# Designing a minibinder for a colicin D immunity domain protein

The target is a colicin D immunity protein domain-containing protein from Acetobacteraceae.

Target sequence: MSEDPLALSPFVTLIRDFLAGRIDADAFERGYLRASREDGQHRPRAVFLVLDTLFADVDAYCPDPALRGPDDLDAAALREAAARAAARLEALGLYQ

Starting binder, 70 residues: MSERVEKLYNRLRYIADNEPGDAAPKAERWYRNFAAEDGVSDEELSFAEEIFERAIPIIRRRERRRRAAQ

Predicted complex (target, then binder):
């Protein structure tokens, strides 16, 4: 039985898989951007801002160090961003 | 989010995705105009500020990346 009233499952699954090492940063980026593009769900402000903050971090991810600017993220920094998103969702009761 | 804030968010996202060149000044004008509208609540202003603060780095980063690819 799906208990996903805010339709967070695509995002939570991606975050969990990335933090567990089941997918790499490139796969996480592709999946997150796809999920964001397909998303039409209206959510409470606190939840929206968690997802939008992580979206901005995914946008800043640059896997090629030769192209990475000072404000860009490598894979380790992106993992830290995903961990912060997971912690915020957990505090809201929306992540395991 | 309110309809007003949602319209602002969608407009800023459109600018980030589709407006090479003048994207940052255009996004700023939309935000300023939103903040100046009669009837916008303090909660709407606070939310719009959060949205704007996140949109501007995306716009600027995408412009930097486009220039670097030339």

The site is largely helical. On the target, it runs from a loop at Gly40–Arg43, past Arg45, Phe48, Leu49, Asp52 and Phe55, to an acidic patch around Asp59, Asp71 and Asp72. The binder meets it with helices 1 and 3.

All structures and binding effects here are computed, and none has been measured. Each trial mutates the current lead, the best design so far, and is compared with it.

## Helix 3 beside target Phe48

Problem: How does F47Y, in binder helix 3, affect the starting design?

Solution: Predicted binding is weaker. Binder Phe47 rests against target Arg45, Phe48 and Leu49, whereas the tyrosine variant cannot be placed reliably. The added hydroxyl may fit poorly on this largely nonpolar surface.

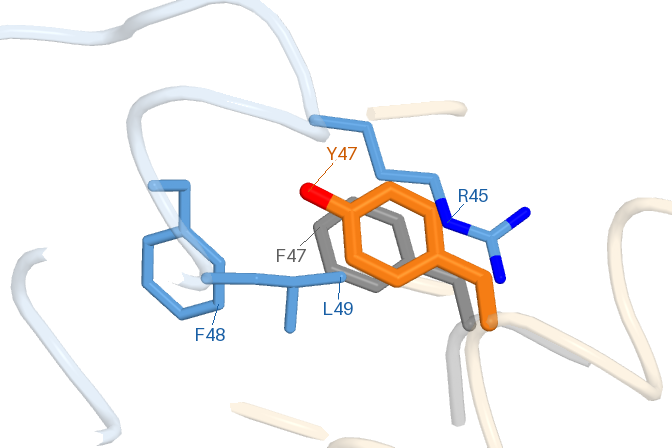
F47Y beside target Arg45, Phe48 and Leu49, with the old side chain in gray, the new one in orange and target residues in blue. Here and below, any dashes link polar atoms that lie close in one sampled model; only those that persist from model to model count as bonds in the text.

Problem: What does F47W do at the same position?

Solution: It ranks lower. The binding mode is again uncertain, so the new contacts are unknown. Both replacements are larger than phenylalanine, which suggests limited room.

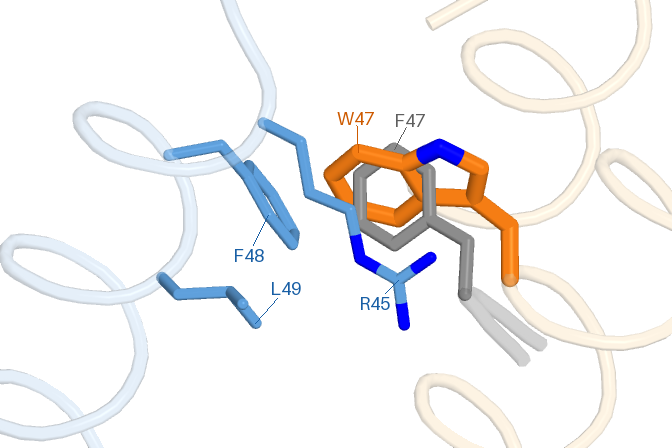
F47W with target Arg45, Phe48 and Leu49.

## The acidic patch

Problem: What follows from R64L, near the end of helix 3?

Solution: Predicted binding is much weaker. Binder Arg64 forms a salt bridge with target Asp71, which leucine cannot make. Losing that charge pairing may be why the variant has no dependable placement.

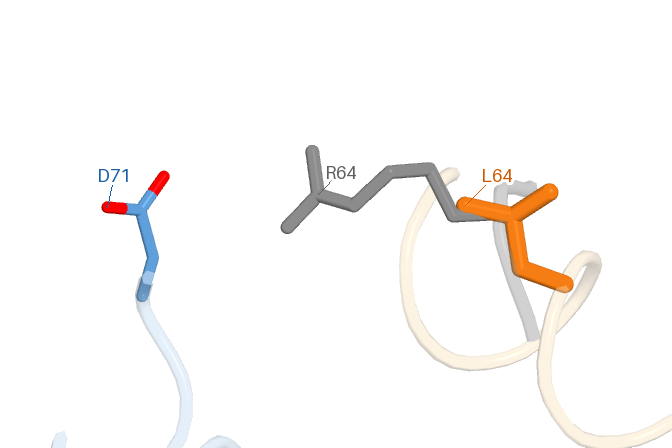
R64L with target Asp71.

Problem: How does the neighboring mutation R65L fare?

Solution: It is predicted to diminish binding sharply. Binder Arg65 hydrogen-bonds to the backbone of target Asp59 and Ala60 and pairs with Asp72. A leucine side chain can do neither, and the modelled complex becomes unreliable.

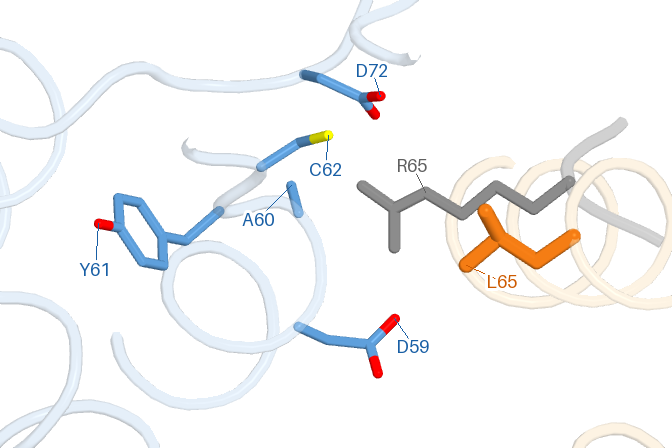
R65L with target Asp59, Ala60, Tyr61, Cys62 and Asp72.

## Around target Arg45

Problem: What is the effect of E43K, early in helix 3?

Solution: The predicted effect is strongly negative. Binder Glu43 only grazes target Arg45, so direct contact explains little. Lysine might repel that arginine, but the variant's position is too uncertain to tell.

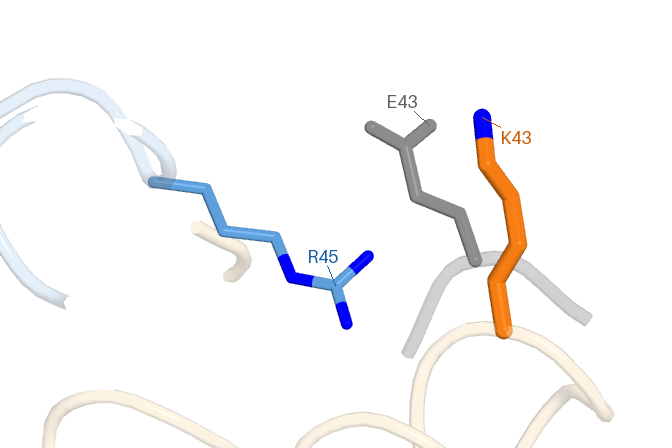
E43K with target Arg45.

Problem: How does S46E, a turn further along, compare?

Solution: It ranks lower. Binder Ser46 hydrogen-bonds to target Arg45. Glutamate could in principle form a salt bridge there, yet no convincing complex emerges. The longer side chain may not suit the spacing.

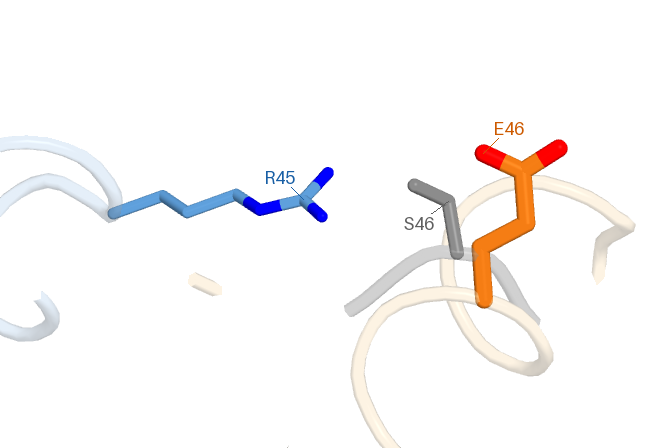
S46E with target Arg45.

## Both ends of the interface

Problem: What happens with M1D+R61M+R64G?

Solution: Predicted binding is far weaker, and the binding mode is unresolved. In the current lead, Met1 lies against target Phe48, Arg61 pairs with Asp59 and Asp72, and Arg64 pairs with Asp71. The variant strips positive charge from the acidic patch and adds negative charge near an aromatic ring. Any of these could contribute, and the starting design remains the current lead.

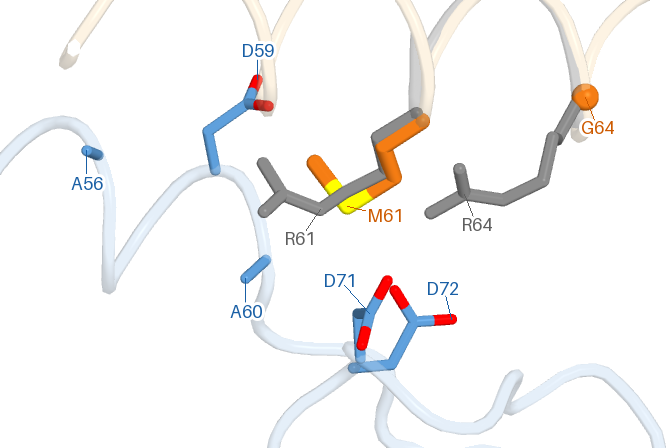
R61M and R64G, laid onto the earlier design's pose, with target Ala56, Asp59, Ala60, Asp71 and Asp72.

## Helix 1 and the target loop

Problem: How does E6F, in helix 1, change the prediction?

Solution: It is predicted to boost binding and becomes the current lead. Binder Glu6 touches only target His42, while Phe6 spreads over Gly40, Gln41 and His42. A flat ring plausibly covers this loop better.

Elsewhere, binder Met1 gains a backbone hydrogen bond to target Arg43, and binder Arg54 gains a salt bridge to Asp52. Binder Phe47 loses touch with Leu49, as does Ile58 with Asp59.

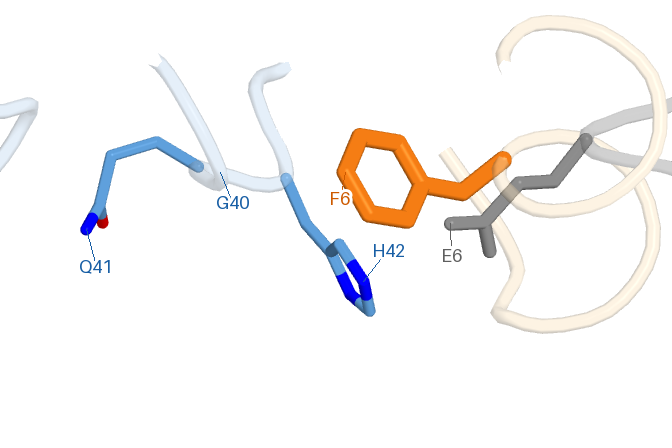
E6F with target Gly40, Gln41 and His42.

## The middle of helix 3

Problem: With Phe6 in place, what does R54L do?

Solution: Predicted binding is stronger, so Leu54 is kept. Binder Arg54 touches target Leu49, pairs with Asp52 and hydrogen-bonds to Thr53. Leucine gives up the polar bonds and simply nestles against Asp52 and Thr53.

Binder Phe47 regains Leu49 and Ile58 regains Asp59, although Phe6 slips off Gly40 and Gln41. A compact side chain may let the helix seat better, outweighing the salt bridge.

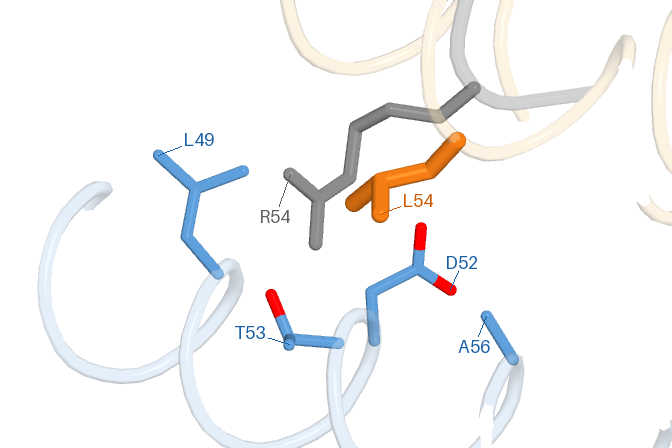
R54L with target Leu49, Asp52, Thr53 and Ala56.

Problem: What comes of I58V, one turn along?

Solution: The design ranks higher and becomes the current lead. Binder Val58 meets target Phe55, Ala56 and Asp59, just as isoleucine does. Binder Arg61 now also leans on Asp59, while Arg65 loses its hydrogen bond to Ala60. The smaller residue may allow a closer fit, though the contacts do not clearly explain the gain.

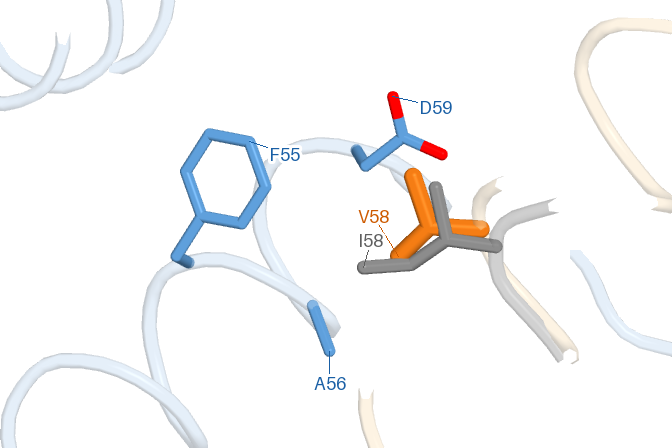
I58V with target Phe55, Ala56 and Asp59.

## Helix 1 and its surroundings

Problem: How does E3L, near the N-terminus, fare?

Solution: Predicted binding is essentially unchanged, and the mutation is not kept. Binder Glu3 just brushes target His42, and leucine finds no lasting partner. Binder Val58 loses contact with Phe55 at no evident cost.

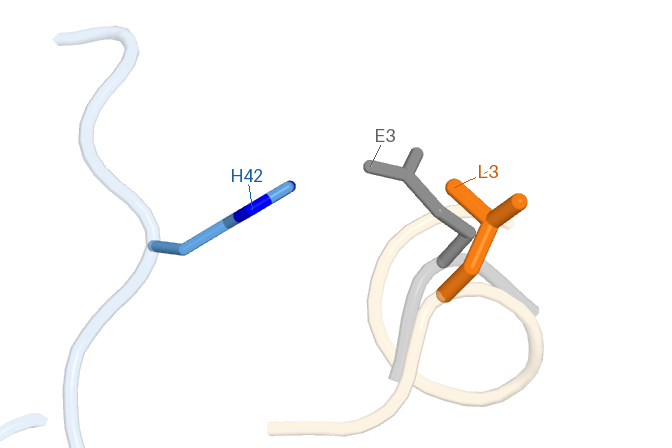
E3L with target His42.

Problem: What does Y9F+K26Q+E50Q do, with a mutation in each helix?

Solution: The predicted effect is positive, and all three are carried forward. Binder residue 9 stays against target Phe48, and residue 26 has no persistent target contact in either form. Gln50 replaces glutamate's salt bridge to target Arg45 with a hydrogen bond and still touches Leu49.

Binder Arg13 gains a salt bridge to Asp52, Phe6 regains Gln41, and Arg65 recovers its bond to Ala60. Met1 loses its backbone bond to Arg43. No single mutation can be credited.

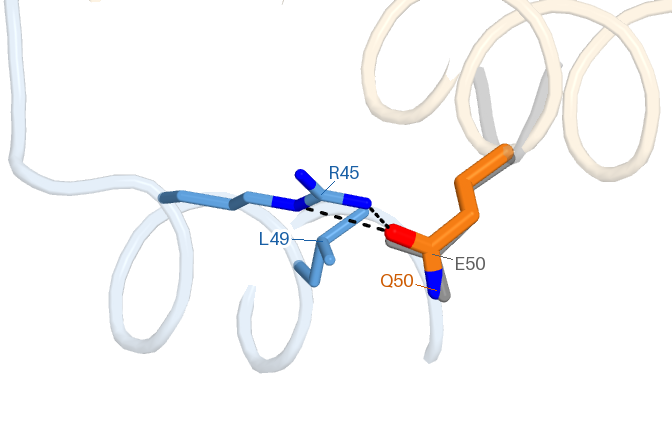
E50Q with target Arg45 and Leu49.

Problem: What is the effect of M1W, at the binder's first residue?

Solution: It ranks far lower. Like methionine, tryptophan lies against target Phe48, and it adds a hydrogen bond to the Arg43 backbone. However, binder Phe6 loses Gly40 and Gln41. The bulky ring may disturb helix 1, but R54L loses those same contacts and ranks higher, so they do not fully explain the drop.

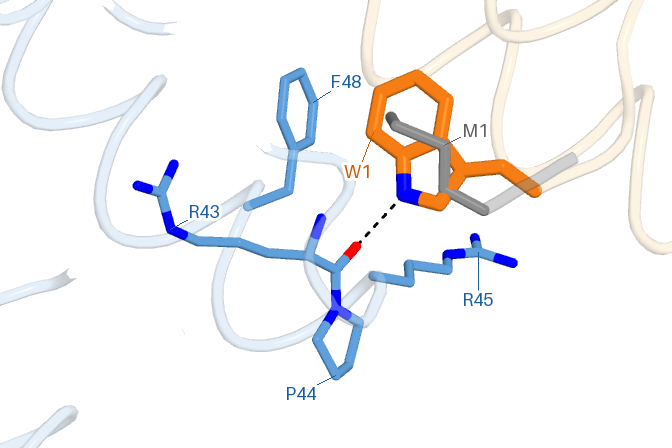
M1W with target Arg43, Pro44, Arg45 and Phe48.

## Position 47 and the periphery

Problem: How does F47A affect the current lead?

Solution: The predicted effect is neutral, and Phe47 stays. Alanine keeps contact with target Arg45 but not Phe48 or Leu49. Binder Met1 now touches Arg45 and makes backbone hydrogen bonds to His42 and Arg43, while Phe6 loses Gly40. Met1 may compensate for the missing ring.

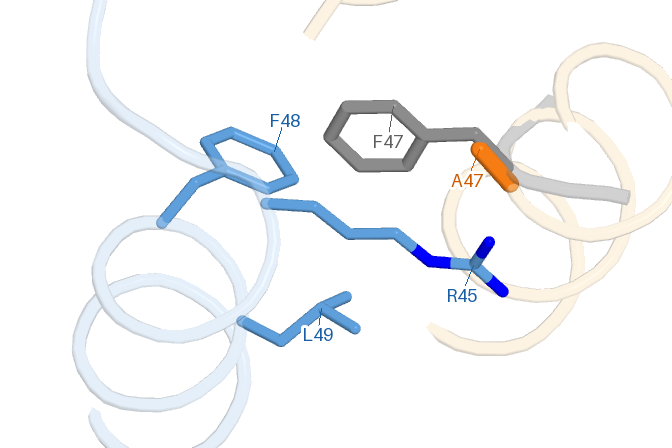
F47A with target Arg45, Phe48 and Leu49.

Problem: What about E3L+L8F+F47A?

Solution: It ranks about level with the current lead and is not adopted. Binder Leu3 only skims target His42, and residue 8 has no stable target contact before or after. Ala47, Met1 and Phe6 behave as with F47A alone, so the helix 1 mutations seem to add little.

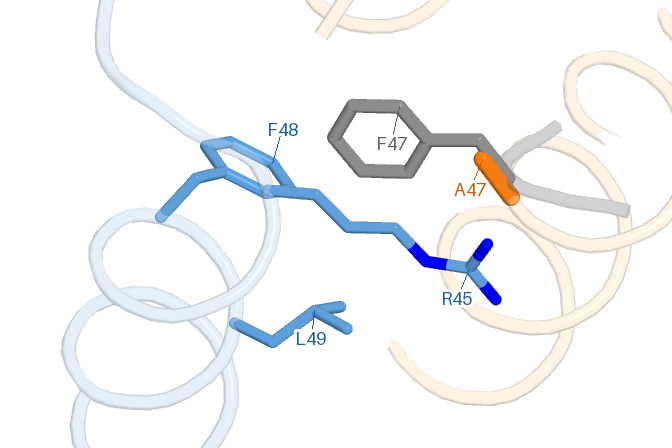
F47A, from the combined variant, with target Arg45, Phe48 and Leu49.

Problem: How does E3L+G21D+E63L compare?

Solution: Predicted binding stays about the same, and the current lead stands. None of the new residues, in helix 1, a loop and helix 3, holds a contact with the target. Binder Phe6 loses Gly40 without apparent consequence.

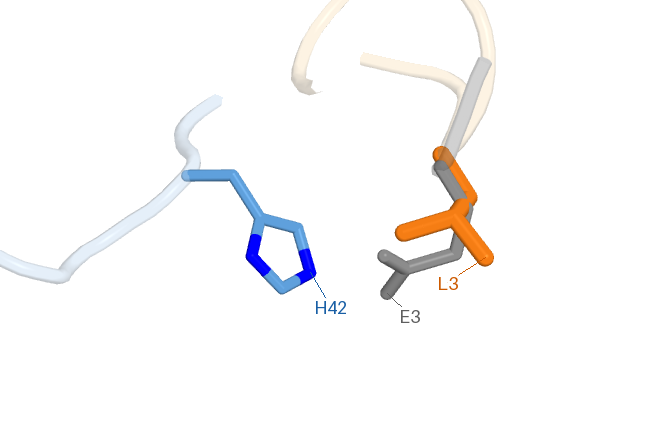
E3L with target His42.

## The complex as a whole

The best design carries E6F+Y9F+K26Q+E50Q+R54L+I58V. Its predicted binding is far stronger than that of the starting design, and its interface is modelled with confidence.

Final sequence: MSERVFKLFNRLRYIADNEPGDAAPQAERWYRNFAAEDGVSDEELSFAEQIFELAIPVIRRRERRRRAAQ

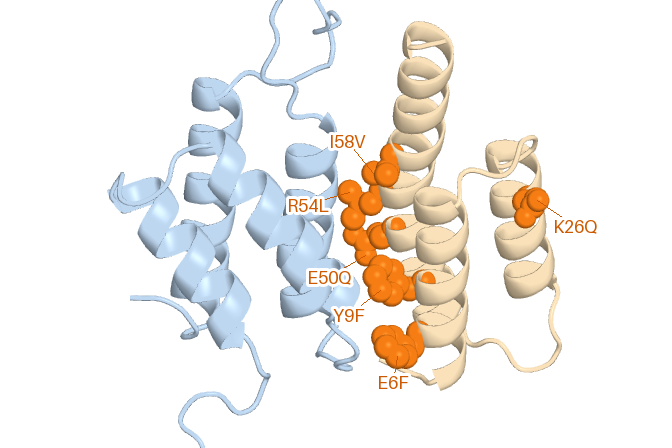
The final complex, with the target in pale blue, the binder in pale orange and side chains that differ from the start as orange spheres.

## What the target wants from a binder

The predictions favor a nonpolar center with positive charge at one end. Binder Phe6 covers the target's Gly40–His42 loop, while Met1, Phe9, Phe47 and Ile51 surround target Phe48. Further along, leucine is preferred to arginine at binder position 54, and valine to isoleucine at 58.

At the acidic patch, binder Arg61, Arg62 and Arg65 engage target Asp59, with Arg61 and Arg65 also reaching Asp72. Arg64 is favored over leucine in the starting design, although its salt bridge to Asp71 is not among the final contacts. In the best design, binder Arg13 pairs with target Asp52, and the neutral, polar Ser46 and Gln50 hydrogen-bond to Arg45.

The predictions disfavor removing the arginines at binder positions 64 and 65, and placing tryptophan at 1, lysine at 43 or glutamate at 46. Position 47 tolerates alanine in the later design but fares poorly with larger rings in the starting one. The mutations tried at peripheral positions 3, 8, 21 and 63 bring no predicted gain.